Side-chain swaps in a nanobody against DsrE

The nanobody covered a largely hydrophobic surface of helices and strands, fringed by charged residues, on the sulfur reduction protein DsrE from a Thermoproteota archaeon. All structures and binding outcomes here were computed, not measured.

Target sequence: MKRLVVYLAAPPYTSQLAEIALDICEKALDKGYDVCLFLYMDGVHLPKRGQRPLCLPNAERRLSTLIARGLRVFSCARCAGARGYGSSGYVHGVEVSSIYKLPELLKSGAKLIALGE

Starting nanobody: QVQLVESGGGSVQAGGSLRLSCVASGDTDSIWNVGWFRQAPGKEREGVAALFKKDGGTYYADSVKGRFTVSLDNAKNTVYLQMNSLKPEDTALYYCAAIVRTGRSPYYSIYDRYWGQGTQVTVSA

Numbering is sequential along each chain, without an antibody scheme. Every swap was in the binder, and each mutant was built on and compared with the reference, the best design so far.

The first mutant combined Phe52→Tyr, Tyr59→Trp, Tyr107→Trp and Ile110→Thr. On the target, Phe52 had touched Ile99 and Pro103, Tyr59 had met Arg78, Ile99 and Tyr100, Tyr107 had covered Leu17 and Ile20, and Ile110 had grazed a strand. This variant lost much of its predicted affinity. No reliable pose emerged, and no single swap could be blamed.

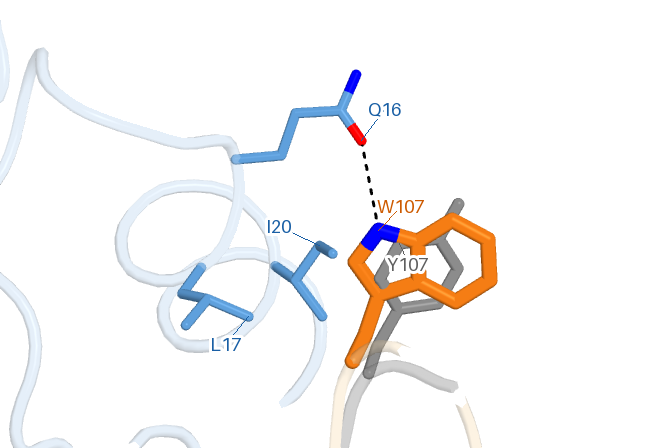
Tyr107→Trp beside target Gln16, Leu17 and Ile20, with the old side chain gray, the new orange and the target's residues blue. Each close-up shows one of several predicted models, with close polar atoms joined by dashes; the text counts only contacts that most of the models share.

Next came Lys54→Arg, at a salt bridge to target Glu117, with Tyr107→Gln, over target Leu17 and Ile20. Relative to the reference, modelled affinity was sharply lowered. The pose was uncertain, but polar glutamine may have suited that hydrophobic patch poorly.

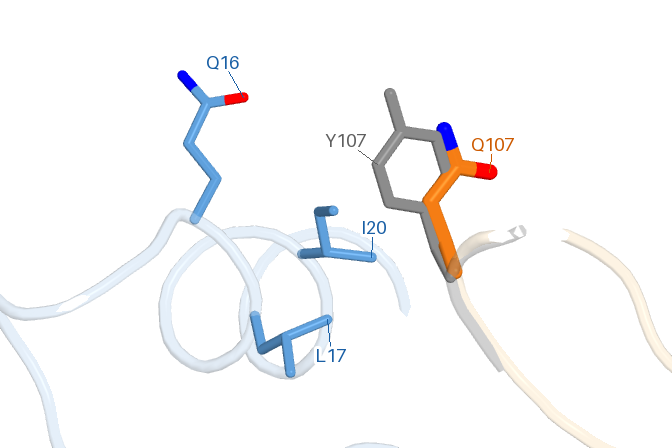
Tyr107→Gln near target Gln16, Leu17 and Ile20.

Tyr107→Val, Tyr108→Met, Tyr111→Met and Asp112→Trp replaced CDR3 rings lying against target Leu17, Ile20 and the Leu112–Leu115 strand, plus a salt bridge to target Lys111. Computed affinity turned out far lower. The binder could not be placed confidently, perhaps because aromatic packing and charge pairing went together.

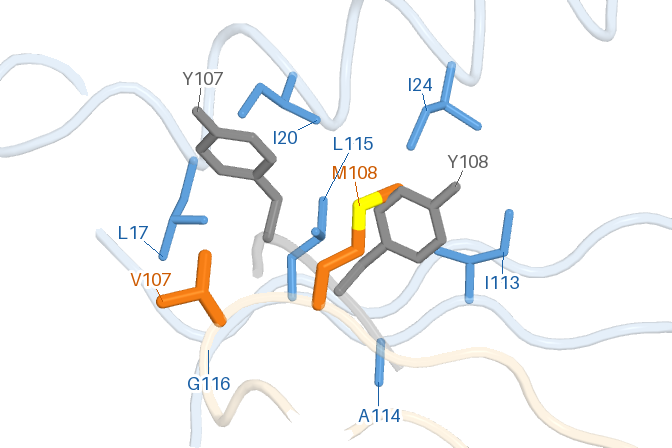
Tyr107→Val and Tyr108→Met with target Leu17, Ile20, Ile113 and Leu115.

Ile99→Ala, Ser109→Phe, Asp112→Arg and Arg113→Phe altered residues that had contacted target Leu106, Ala114, Lys111 and Pro103, respectively. The model expected binding to fall steeply. It offered no dependable pose, though repulsion between the new arginine and target Lys111 may have contributed.

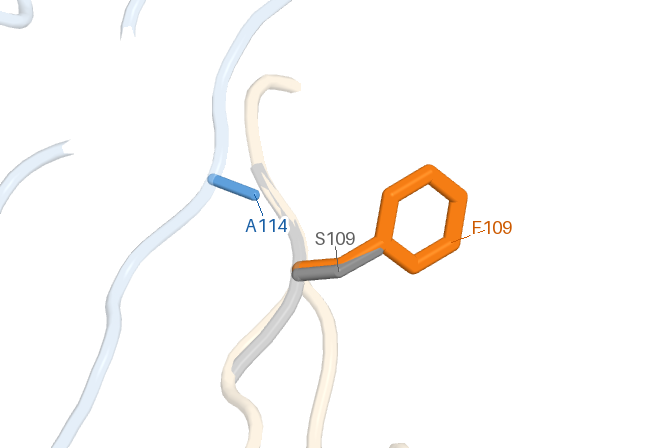
Ser109→Phe beside target Ala114.

Tyr111→Val was paired with Asp112→Trp. The tyrosine had rested on target Leu112 and Ala114, bonding backbone to backbone with the former, while the aspartate had paired with target Lys111. Predicted binding was severely impaired. The new contacts were unresolved, but losing both ring and charge plausibly loosened the hold on this strand.

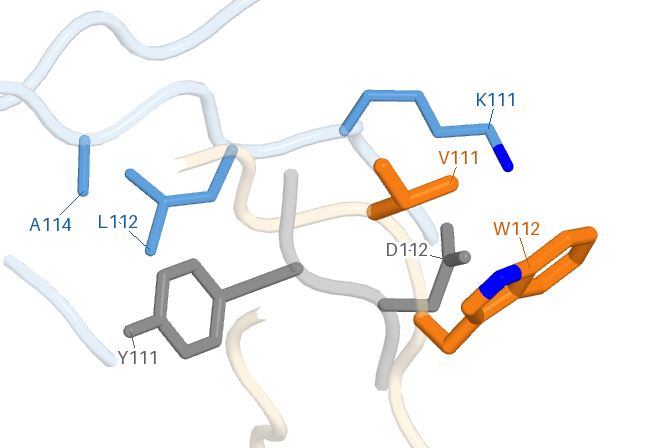
Tyr111→Val and Asp112→Trp laid onto the earlier pose, with target Lys111, Leu112 and Ala114.

Gly57→Ser added a side chain at a CDR2 position with no consistent target contact. The variant lost predicted affinity. Serine found no steady partner either, so contacts did not explain the result.

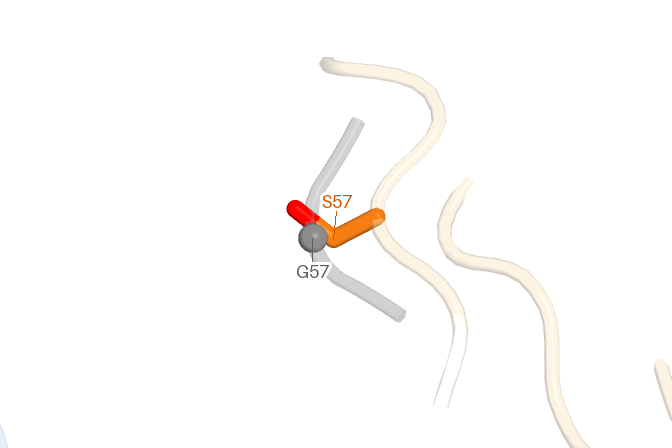
Gly57→Ser, with no target residue near enough to draw.

Ile99→Asn, Tyr107→Phe, Ser109→Thr and Ile110→Leu changed CDR3 where it met target Leu106, Leu17, Ile20 and the strand around Ala114. Against the reference, expected affinity was greatly lowered. No convincing pose resulted; a polar asparagine facing target Leu106 was one possible cause.

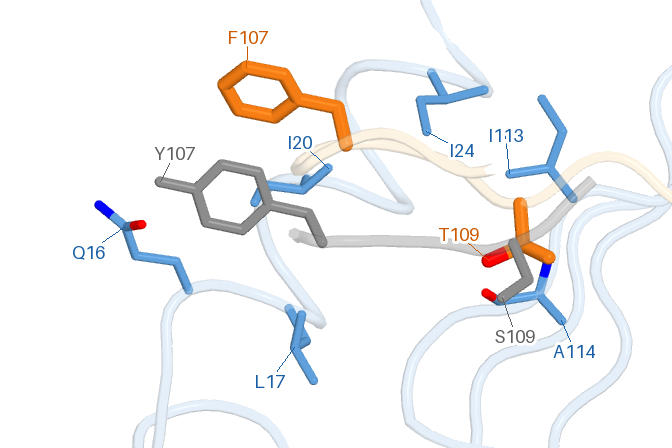
Tyr107→Phe and Ser109→Thr laid onto the earlier pose, with target Leu17, Ile20 and Ala114.

Asn33→Leu replaced a CDR1 residue that only brushed target Pro103. Predicted affinity turned out higher, and this mutant became the reference. Leucine made no steady contact itself, but binder Phe52 shifted from target Pro103 to Tyr40, and binder Lys54 and Thr58 gained hydrogen bonds to target Glu117 and Arg78, respectively. The benefit may therefore have come from a resettling of the interface.

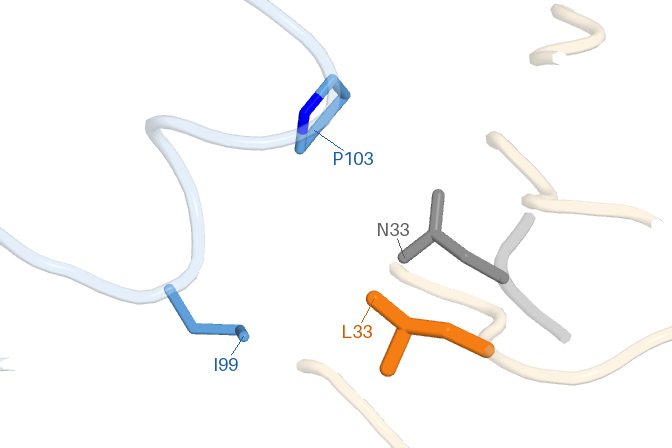
Asn33→Leu near target Ile99 and Pro103.

Phe52→Pro and Tyr111→Val removed one ring from target Tyr40 and Ile99 and another from target Leu112, Ala114 and Glu117. Binding was expected to fall a long way. The pose was unsettled, and the smaller side chains probably could not fill the space the rings had occupied.

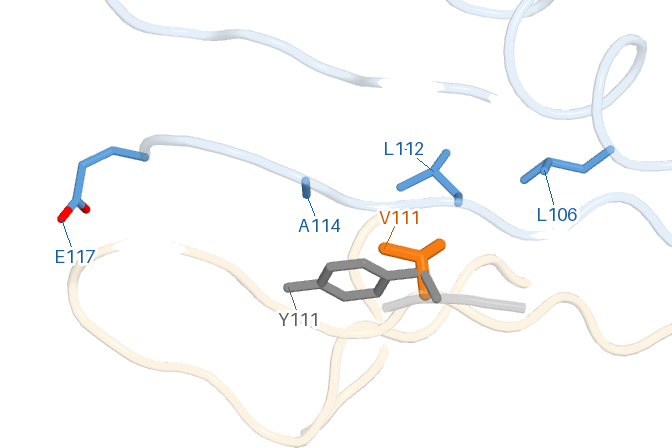
Tyr111→Val with target Leu106, Leu112, Ala114 and Glu117.

Tyr59→Leu replaced a ring that lay against target Tyr40 and Arg78 and hydrogen-bonded to the former. Modelled binding was heavily impaired. Leucine sat against target Ile99, Tyr100 and Pro103 instead, and the contacts gained with Asn33→Leu disappeared. Tyrosine's flat ring and hydroxyl may have helped position CDR2.

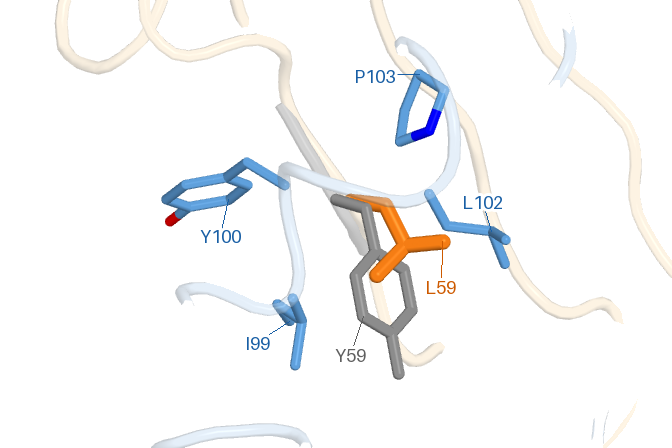
Tyr59→Leu near target Ile99, Tyr100 and Pro103, with the old binder laid onto the new pose.

Phe52→Leu changed the ring touching target Tyr40 and Ile99. This variant was predicted to lose affinity. Leucine reached only Tyr40, and binder Tyr59 and Tyr108 also lost some packing, suggesting that hydrophobicity without phenylalanine's size and shape was not enough.

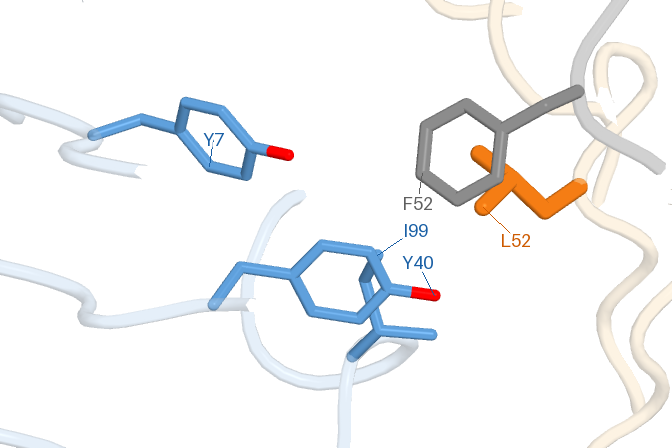
Phe52→Leu among target Tyr7, Tyr40 and Ile99.

Ile99→Leu and Ile110→Thr involved one residue resting on target Leu106 and another skimming target Leu112 and Ile113. Relative to the reference, computed affinity was lowered. Leucine additionally reached target Leu102 and threonine stayed peripheral, but binder Lys54 lost its bond to the target Glu117 backbone, and binder Asp112 its packing against target Lys111. Those losses may have outweighed the gain.

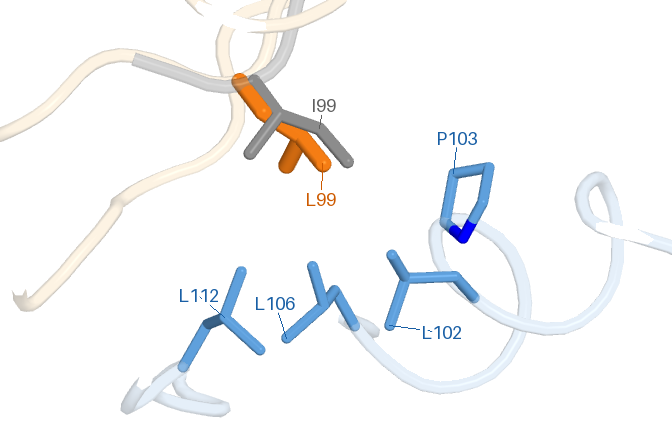
Binder Ile99→Leu with target Leu102, Pro103, Leu106 and Leu112.

Asp112→Glu lengthened the acid that lay against target Lys111 and formed a salt bridge with it. Predicted affinity came out lower. The bridge survived, but the packing went, as did hydrogen bonds from binder Lys54, Ser109 and Tyr111 to target Glu117. Length apparently mattered as well as charge.

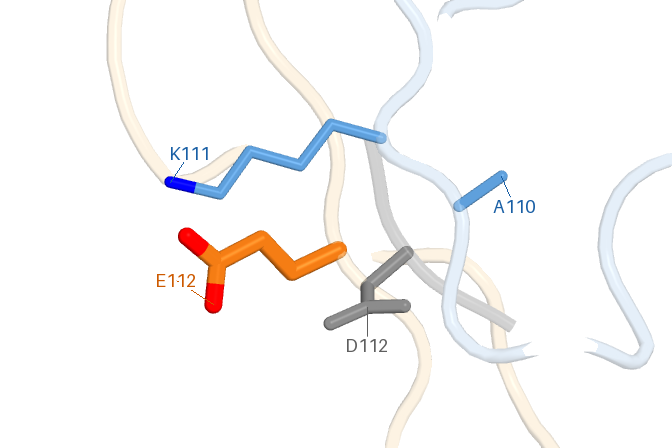
Asp112→Glu beside target Ala110 and Lys111.

Leu33→Arg, Gly57→Ser, Asp112→Glu and Arg113→Glu came together. The first two positions lacked steady contacts, the aspartate paired with target Lys111, and Arg113 lay along target Pro103, Leu106 and Lys107. The model expected binding to drop sharply. It gave no trustworthy pose, though two of these swaps had already been unfavorable alone.

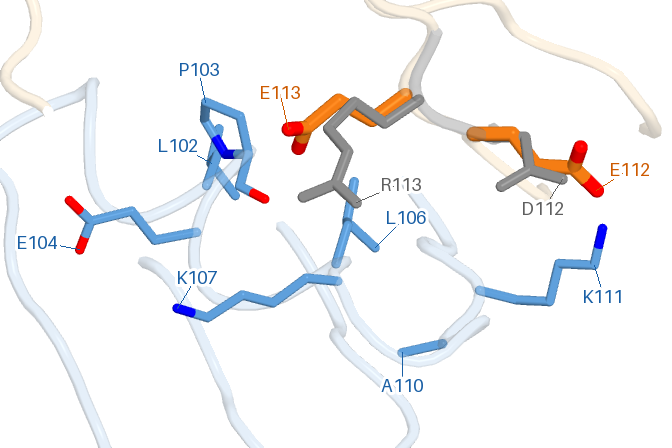
Arg113→Glu and Asp112→Glu laid onto the earlier pose, with target Pro103, Leu106, Lys107 and Lys111.

Leu33→His and Arg113→Met replaced a leucine without a steady partner and an arginine hydrogen-bonded to the backbone of target Pro103. Predicted binding was greatly improved, making this the reference. Histidine settled against target Tyr100 and Pro103, while methionine kept the packing along target Pro103, Leu106 and Lys107. The binder's framework gained contacts with target Glu104 and Lys107, although its Tyr59 left target Tyr40. A ring and an uncharged chain may together have seated the binder better on this helix.

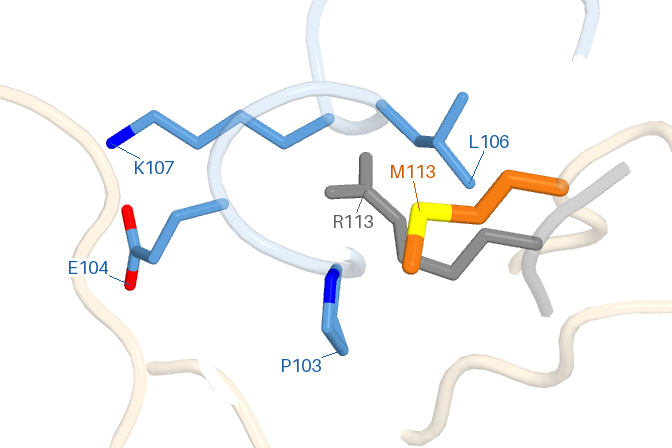
Arg113→Met against target Pro103, Glu104, Leu106 and Lys107.

His33→Phe, Tyr107→Phe, Ser109→Asn and Ile110→Lys followed. On the target, histidine had touched Tyr100 and Pro103, tyrosine had covered Leu17 and Ile20, serine had bonded to Ala114 and Glu117, and isoleucine had grazed the strand. The variant gained predicted affinity and became the reference. Binder Phe33 additionally reached target Ile99 and Leu102, and Asn109 kept serine's bonds while packing against target Glu117. Binder Phe107 held the same patch, and Lys110 stayed marginal. Broader hydrophobic contact at position 33 was a plausible contributor, though no swap was isolated.

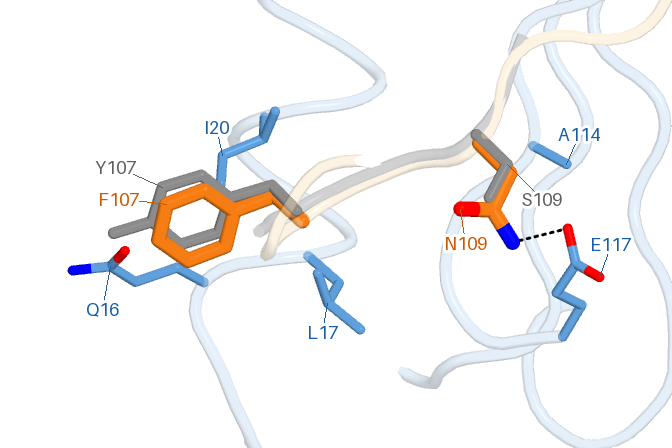
Tyr107→Phe and Ser109→Asn with target Leu17, Ile20, Ala114 and Glu117.

That mutant was the best overall and was predicted to bind far better than the start, from which it differed by Asn33→Phe, Tyr107→Phe, Ser109→Asn, Ile110→Lys and Arg113→Met.

Final nanobody: QVQLVESGGGSVQAGGSLRLSCVASGDTDSIWFVGWFRQAPGKEREGVAALFKKDGGTYYADSVKGRFTVSLDNAKNTVYLQMNSLKPEDTALYYCAAIVRTGRSPFYNKYDMYWGQGTQVTVSA

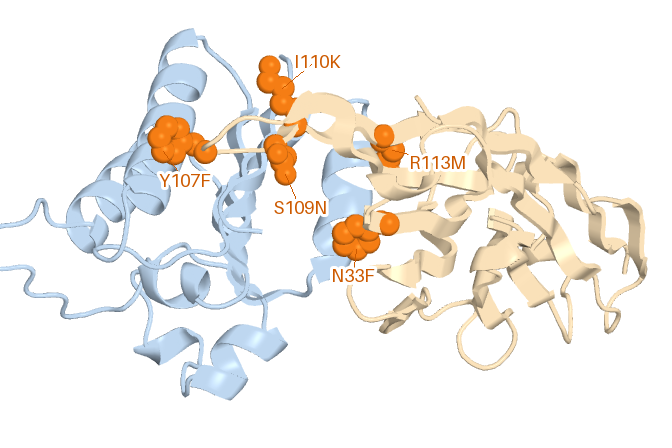
The final complex, with the target pale blue, the binder pale orange and the changed side chains as orange spheres.

The predictions favored hydrophobic cover for the target's Ile99–Lys107 helix, with rings at binder positions 33, 52 and 59, isoleucine at 99 and methionine at 113. Along the target's Lys111–Leu115 strand, they favored backbone pairing through binder positions 109 and 111, tyrosines at 108 and 111, and a short aspartate at 112 facing the lysine. Binder Phe107 covered target Leu17 and Ile20, while binder Trp32, never varied, spanned helix and strands. The clearest things to avoid were leucine at 52 or 59, serine at 57 and glutamate at 112, each unfavorable alone. Removing the ring at 107 or 111, or replacing the isoleucine at 99, was also disfavored, but that evidence came only from combined swaps.